Scientist: The target is a DUF1871 family protein from Bacteroides intestinalis.

Target sequence: MNDVKKTFDTINKIVADWDPLGVGETIAEDEYAGYIPEIIQVMKNDQSLFEYLSQILANELGSGFDSTDMKHVEGLKSICDKIIRAYMEI

Starting minibinder: SLSDDEVFAMMSEEDRASYDKNRRKNRAIVIDEPGALNEPVDEDLVTELVDWAAEPMLKRIRRRLEAELAQ

Here is the predicted structure of the unmutated complex.
Amino acid sequence: MNDVKKTFDTINKIVADWDPLGVGETIAEDEYAGYIPEIIQVMKNDQSLFEYLSQILANELGSGFDSTDMKHVEGLKSICDKIIRAYMEI
Amino acid sequence: SLSDDEVFAMMSEEDRASYDKNRRKNRAIVIDEPGALNEPVDEDLVTELVDWAAEPMLKRIRRRLEAELAQ
Repeated sequence: MNDVKKTFDTINKIVADWDPLGVGETIAEDEYAGYIPEIIQVMKNDQSLFEYLSQILANELGSGFDSTDMKHVEGLKSICDKIIRAYMEI
Repeated sequence: SLSDDEVFAMMSEEDRASYDKNRRKNRAIVIDEPGALNEPVDEDLVTELVDWAAEPMLKRIRRRLEAELAQ
């Protein structure tokens, strides 16, 4: 159970540092908390984290995601890679 | 602004159902992430994490209710 808090804190730090809505460091600590359990579930079920987060960016956060824009694609791949690497090291 | 107790008292049936569903799903995920094999469930920690993950939804509901009161 202590490892689950470490997992939540680690993943939340990556997502909050990414801060795709640009809400600022203090607000970001809690803003994305609702996505952290689902991020874990996606990785545990060997599902595409890239697809999940792209849908969140497009549909829920309103920041938009353009799959034909290489900056969007590469940026999101980098965040997914960070999250997956961090999760695997726990 | 509205307290957590006031928000829960004022929630619509739809908002309450969404909130409860979110908590049940997140609880299942938290419990399935054991730190060590065969470790007992720490219910206080589970509650802490589930509450934390639910906070953004609760904030959105509070904002909606506060906006309705201001009209």

Colleague: All structures and outcomes here are computed, so every statement about binding is a prediction, not a measurement.

Scientist: What does L45Y, in the binder's third helix, do?

Colleague: It ranks far worse than the starting design, which remains our template, the best so far. L45 rests against the target's M1 and K5, and with tyrosine there is no reliable bound pose. The larger, polar-tipped ring may fit poorly against the start of the target chain.

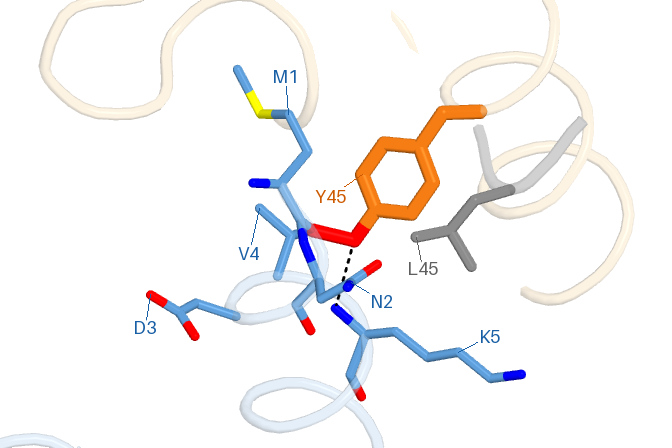
Binder mutation L45Y beside target residues M1 to K5, with the old side chain gray, the new one orange and the target blue. Each close-up shows one of several predicted models, with close polar atoms joined by dashes; the text counts only contacts that most of the models share.

Scientist: And E39I, in the binder's loop between the second and third helices?

Colleague: That design ranks worse. E39 has no consistent target contact in this template, yet isoleucine leaves the binder's placement uncertain. No lost contact explains it, though a hydrophobic, branched residue might disturb the loop.

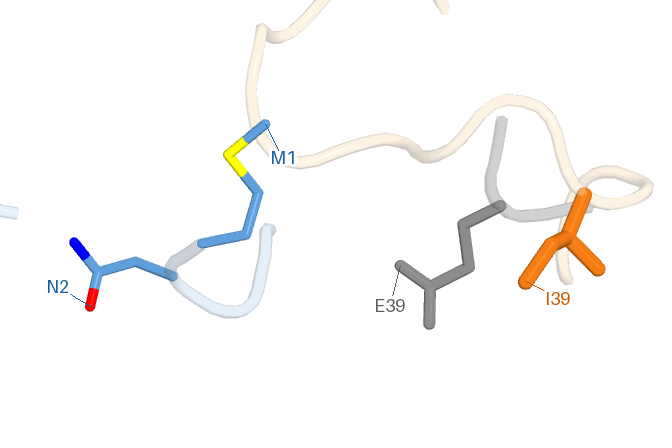
E39I near the target's M1 and N2.

Scientist: How about V7T, in the binder's first helix?

Colleague: It ranks better and becomes the template. Threonine keeps valine's shape while swapping a methyl for a hydroxyl. Neither residue holds a contact with the target, so the interface offers no direct explanation.

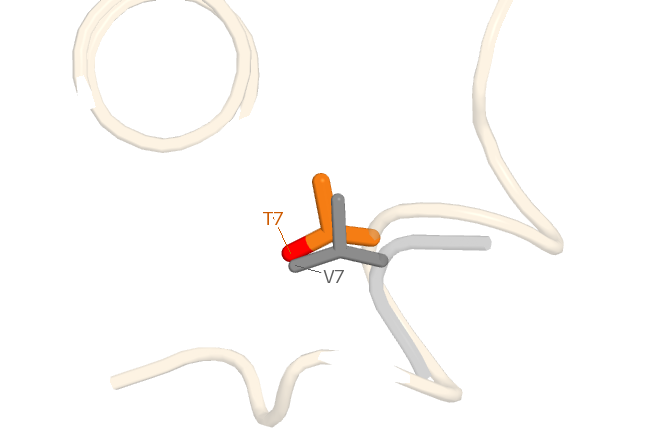
V7T, with no target residue close enough to be drawn.

Scientist: With T7 carried forward, what comes of L37F in the second helix?

Colleague: The ranking is about level, so the template keeps leucine. Neither side chain engages the target consistently. Elsewhere, the binder's D42 and L45 let go of the target's M1, while L45 picks up its V4, changes that may roughly cancel.

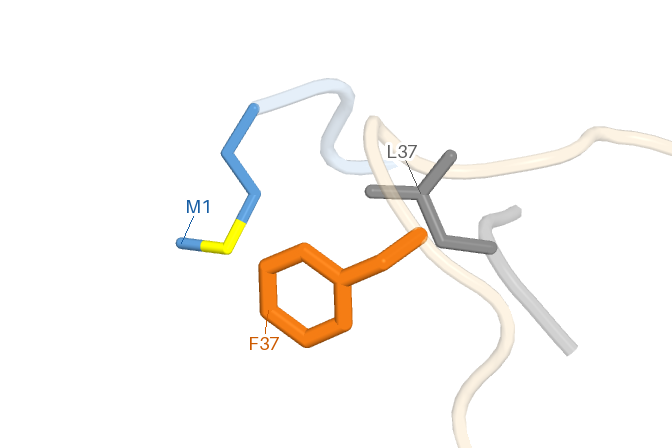
L37F near the target's M1.

Scientist: What about I29L, on the same helix?

Colleague: Far worse. I29 lies against the target's P37, I40 and Q41, and the leucine design has no dependable pose. The two residues are equal in size and similarly hydrophobic, so side-chain shape may matter, but there is no trustworthy complex to show how.

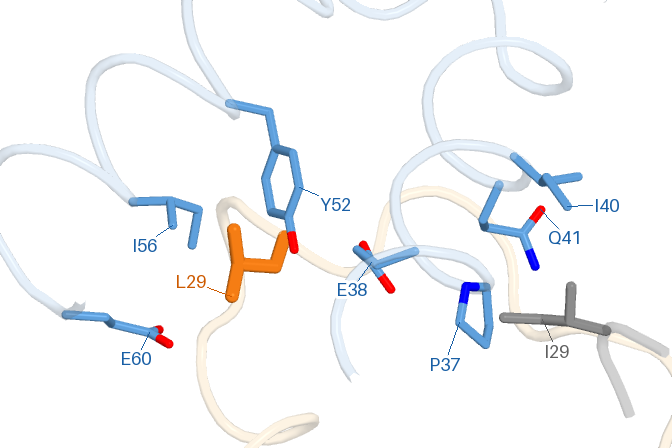
I29L laid onto the template's pose, with target residues including P37, E38, I40 and Q41.

Scientist: Back in the loop, how does E39R fare?

Colleague: It ranks far worse. In this template E39 hydrogen-bonds to the backbone of the target's M1, whereas the arginine design finds no clear placement. A carboxylate can accept hydrogen bonds at the start of a chain; arginine is a positively charged donor and probably a poor substitute.

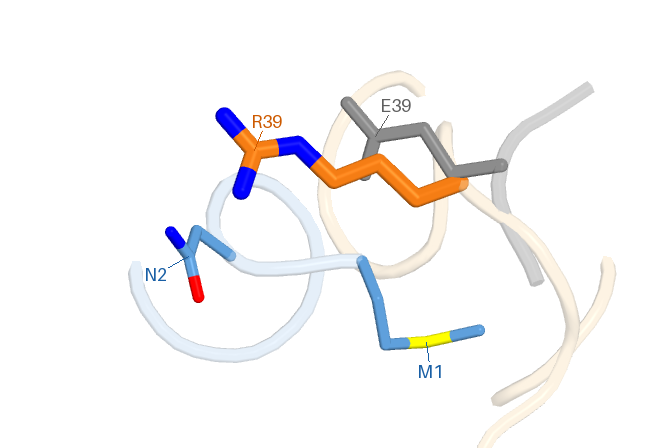
E39R laid onto the template's pose, beside the target's M1 and N2.

Scientist: And D32W, in the binder's second helix?

Colleague: This design falls to a far worse rank. D32 forms a salt bridge and a backbone hydrogen bond with the target's K44. Tryptophan removes the negative charge and adds much bulk, and either could be why no convincing pose emerges.

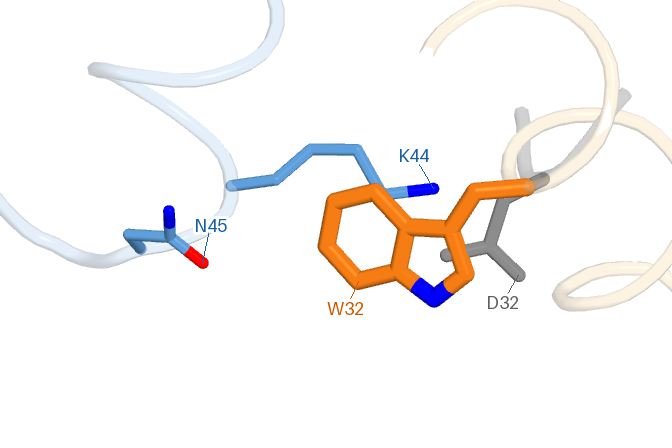
D32W next to the target's K44 and N45.

Scientist: What happens with W52H, in the third helix?

Colleague: It ranks far worse than the template. The binder's W52 covers the target's N12, A33 and I36 and hydrogen-bonds to its D30. With histidine the pose is uncertain, plausibly because a smaller, more polar ring cannot cover that surface.

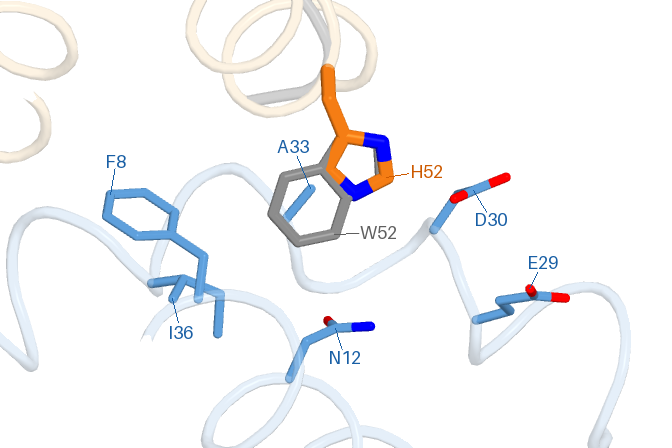
W52H laid onto the template's pose, among target residues including N12, D30, A33 and I36.

Scientist: Where does E33Y, in the second helix, land?

Colleague: It comes out worse. Here the binder's E33 touches only the target's V4. Tyrosine keeps that contact, reaches T7 and I40, and hydrogen-bonds to that threonine. Meanwhile the binder's W52 gains the target's F8 but loses its hydrogen bond to D30. The ring may be accommodated at some cost to the fit, and extra contacts evidently do not guarantee a better rank.

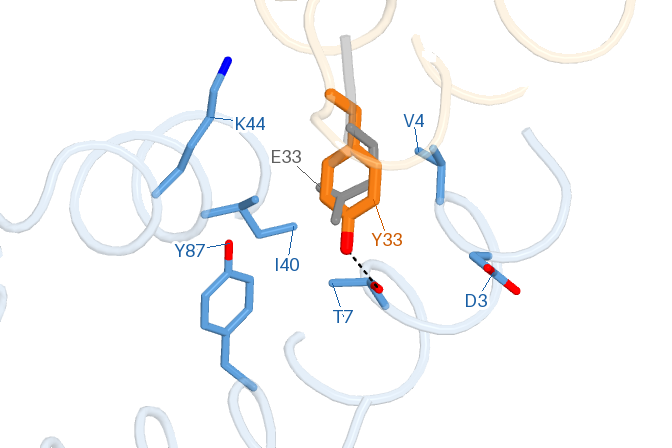
E33Y with target residues including V4, T7, I40 and K44.

Scientist: What does E39T do in the loop?

Colleague: The result is far worse. The glutamate's hydrogen bond to the target's M1 backbone gives way to a design with no credible pose. Threonine is polar, but perhaps too short, and it lacks the charge.

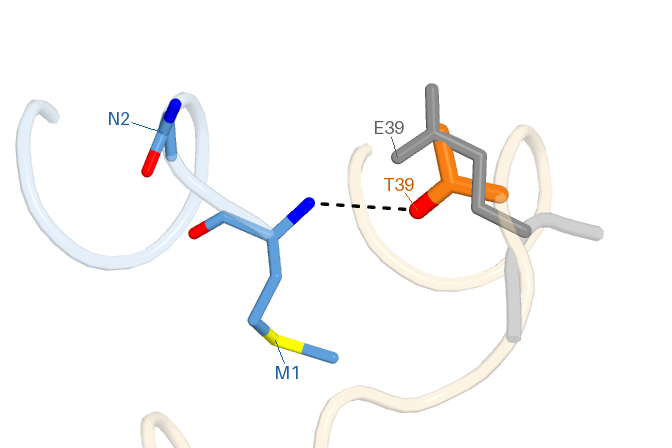
E39T beside the target's M1 and N2.

Scientist: And P34I, in the binder's second helix?

Colleague: That ranks better, giving a new template. Proline makes no lasting target contact, whereas isoleucine sits against the target's V4. The binder's L37 now meets the target's D3 and V4, and E39 hydrogen-bonds to the D3 backbone. In exchange, the binder's D42 and L45 leave M1, and W52 loses its bond to the target's D30. The gain may come from burying V4, from restoring a backbone NH that proline denies the helix, or both.

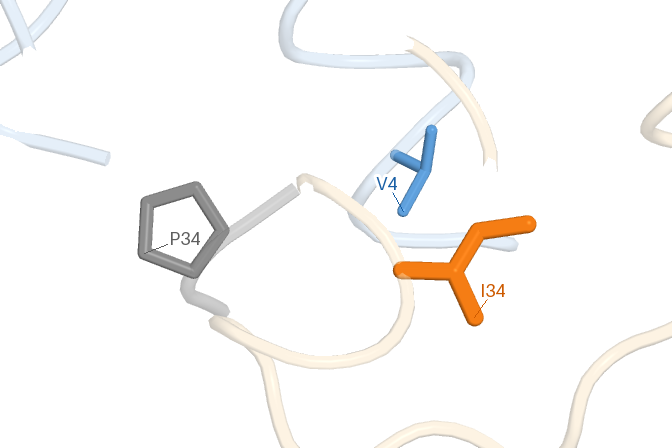
P34I against the target's V4, with the old binder laid onto the new pose.

Scientist: On the template with T7 and I34, how does E39H do?

Colleague: It ranks worse. E39 now hydrogen-bonds to the target's N2 and to the backbone of D3 and V4, while also lying against D3 despite their like charges. Histidine merely touches M1. Losing those hydrogen bonds seems to outweigh any relief from repulsion.

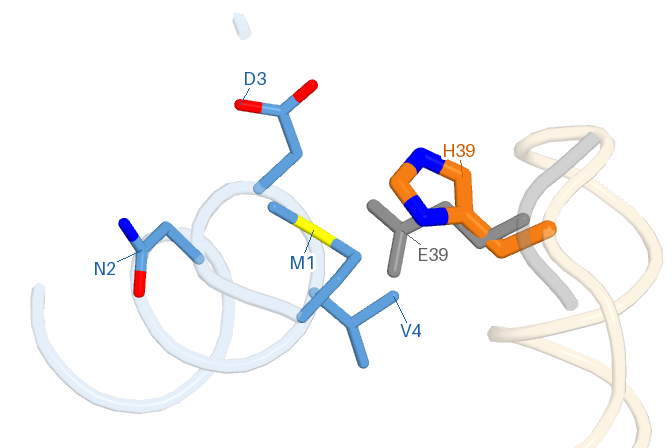
E39H alongside the target's M1, N2, D3 and V4.

Scientist: What about E39F?

Colleague: Phenylalanine makes the ranking far worse. Its side chain cannot replace the glutamate's hydrogen bonds and finds no stable contact of its own. The binder's L37 also parts from the target's D3, and L45 from N2, suggesting that this whole edge of the interface loosens.

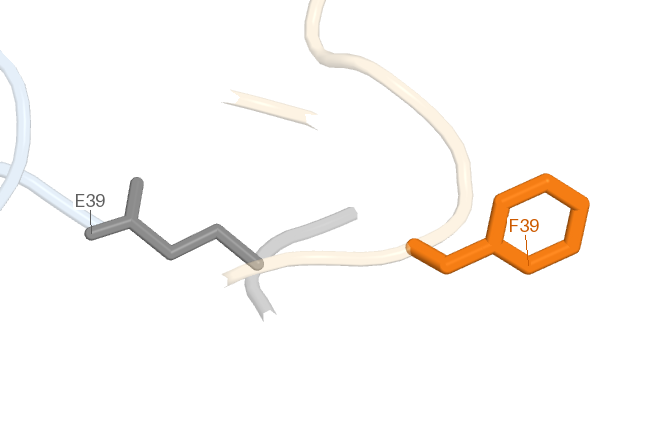
E39F with the old binder laid onto the new pose and no target residue close enough to be drawn.

Scientist: How does A53L, in the third helix, turn out?

Colleague: Far worse than the template. The binder's A53 sits against the target's P37; leucine meets F8 instead, and the pose shifts. The binder's L49 and W52 pick up the target's K5, and W52 also reaches D9. Its V30 loses F8, E33 loses a hydrogen bond to Y87, and I34 loses V4. Alanine's small size probably lets the helix settle close, where leucine would wedge it out of position.

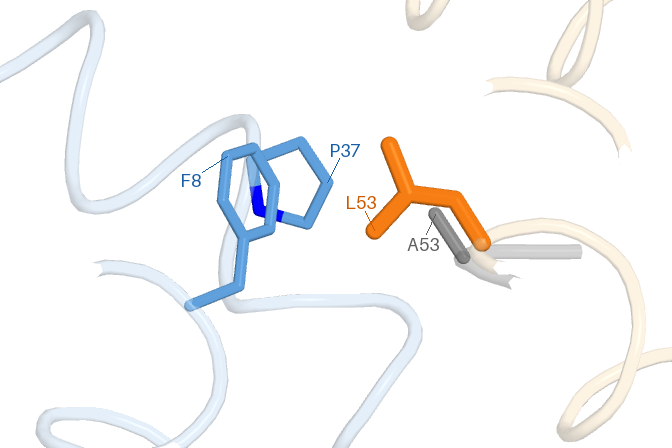
A53L near the target's F8 and P37, with the old binder laid onto the new pose.

Scientist: And L37I, in the second helix?

Colleague: It earns a worse rank. The binder's L37 touches the target's D3 and V4, but isoleucine keeps only V4. E39 also loses its contacts with D3, both the hydrogen bond and the close like charge, while the binder's E48 gains the target's K5. Leucine's shape may reach across this edge more easily.

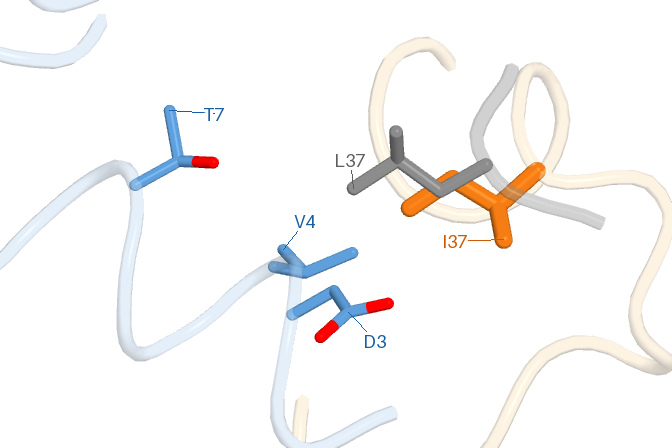
L37I with the target's D3, V4 and T7.

Scientist: What is the outcome for E39Y?

Colleague: The design ranks worse. Tyrosine lies against the target's D3 and V4 and hydrogen-bonds to D3, but lacks the glutamate's bonds to N2 and the V4 backbone. The binder's E33 gains the target's F8, while L37 loses D3 and L45 loses N2. The hydroxyl may explain why tyrosine suffers less than phenylalanine, yet it appears only a partial stand-in for the carboxylate.

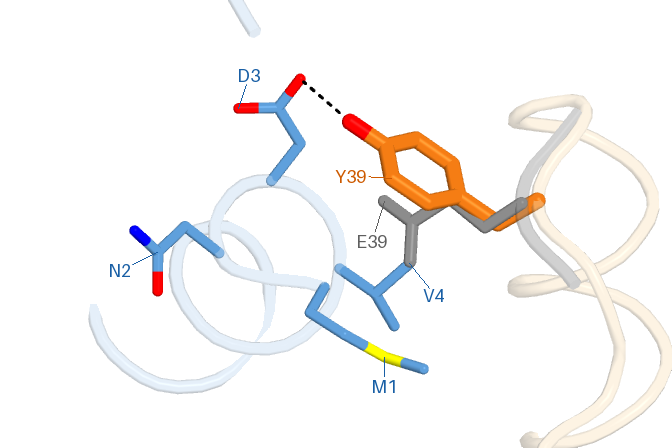
E39Y beside the target's M1, N2, D3 and V4.

Scientist: What does I29H do in the second helix?

Colleague: It ranks about the same, and isoleucine stays. Histidine preserves the contacts with the target's P37 and Q41 and adds E38. The binder's K25 also comes against E38, and D32 touches and hydrogen-bonds to Q41. This partly polar patch seems to accept a polar ring, so leucine's poor showing on an earlier template need not mean that only isoleucine fits.

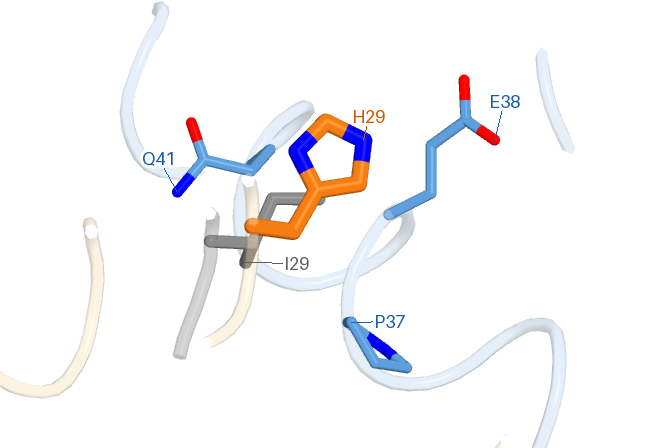
I29H with the target's P37, E38 and Q41.

Scientist: How about E33I, further along that helix?

Colleague: The ranking is better, and this becomes the template. The binder's E33 had a salt bridge with the target's K44 and both touched and hydrogen-bonded to Y87. Isoleucine trades those for the target's hydrophobic F8, P37 and I40. The binder's I29 gains E38, V30 gains P37 and A36 gains K44, although L37 and E39 lose some contact with the target's D3. A compact hydrophobe likely suits this patch better than a charge or, judging from the earlier template, a large tyrosine.

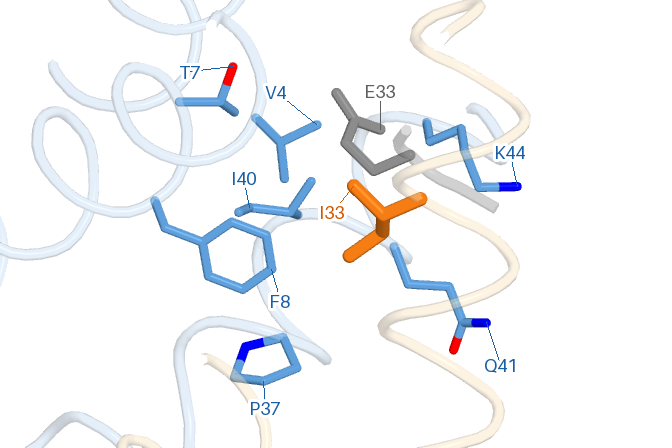
E33I among target residues including F8, P37, I40 and K44.

Scientist: With T7, I33 and I34 in place, what does W52H do?

Colleague: It ranks worse, so tryptophan stays. This time there is a defined pose: histidine hydrogen-bonds to the target's D30 and touches A33, but gives up tryptophan's contacts with N12 and I36. The binder's E39 gains hydrogen bonds to the D3 and V4 backbone, while I29 loses the target's E38. On both templates, the broader ring appears to be worth keeping.

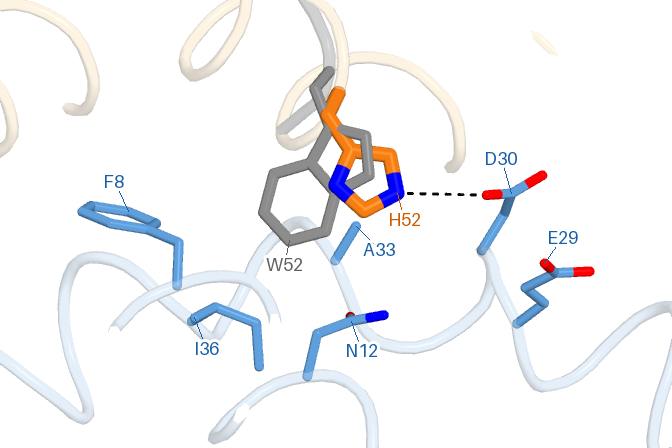
W52H among target residues including N12, D30, A33 and I36.

Scientist: Which design is best overall?

Colleague: The one carrying V7T, P34I and E33I. It ranks far better than the start, and its predicted interface is confident.

Final sequence: SLSDDETFAMMSEEDRASYDKNRRKNRAIVIDIIGALNEPVDEDLVTELVDWAAEPMLKRIRRRLEAELAQ

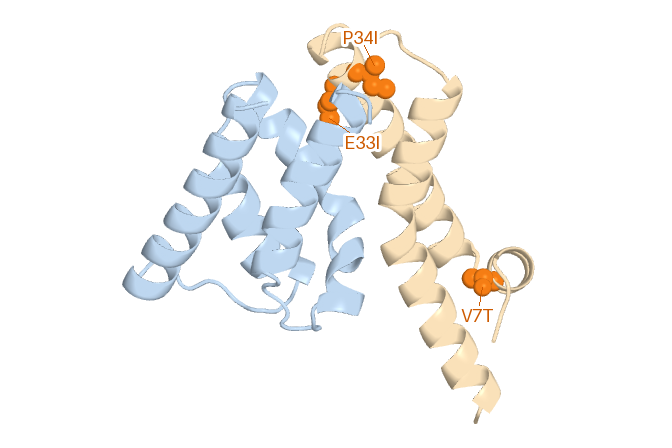
The final complex, with the target pale blue, the binder pale orange and the side chains that differ from the start as orange spheres.

Scientist: So what does this target want from a binder?

Colleague: The predictions favor hydrophobic side chains, sized to fit, over the target's V4, F8, P37 and I40. The binder's second helix supplies isoleucine at 33 for F8, P37 and I40, and I34 and L37 for V4, supported by V30 and by isoleucine or histidine at 29. The third helix contributes L45 and L49, a broad tryptophan at 52 over the target's N12, A33 and I36, and a small alanine at 53 against P37.

Around that core, the modelled salt bridges pair binder K25 with target E38, D32 with K44, E48 with K5 and K59 with D30, though only D32 is probed by a mutation. Glutamate at binder position 39 outranks every replacement tried, despite the nearby target D3, and threonine at 7 helps for reasons the contacts do not reveal.

The predictions argue against added bulk at binder positions 32, 45 and 53, tyrosine at 33, proline at 34 and a smaller ring at 52. They also disfavor swapping I29 to leucine or L37 to isoleucine, however conservative those changes look.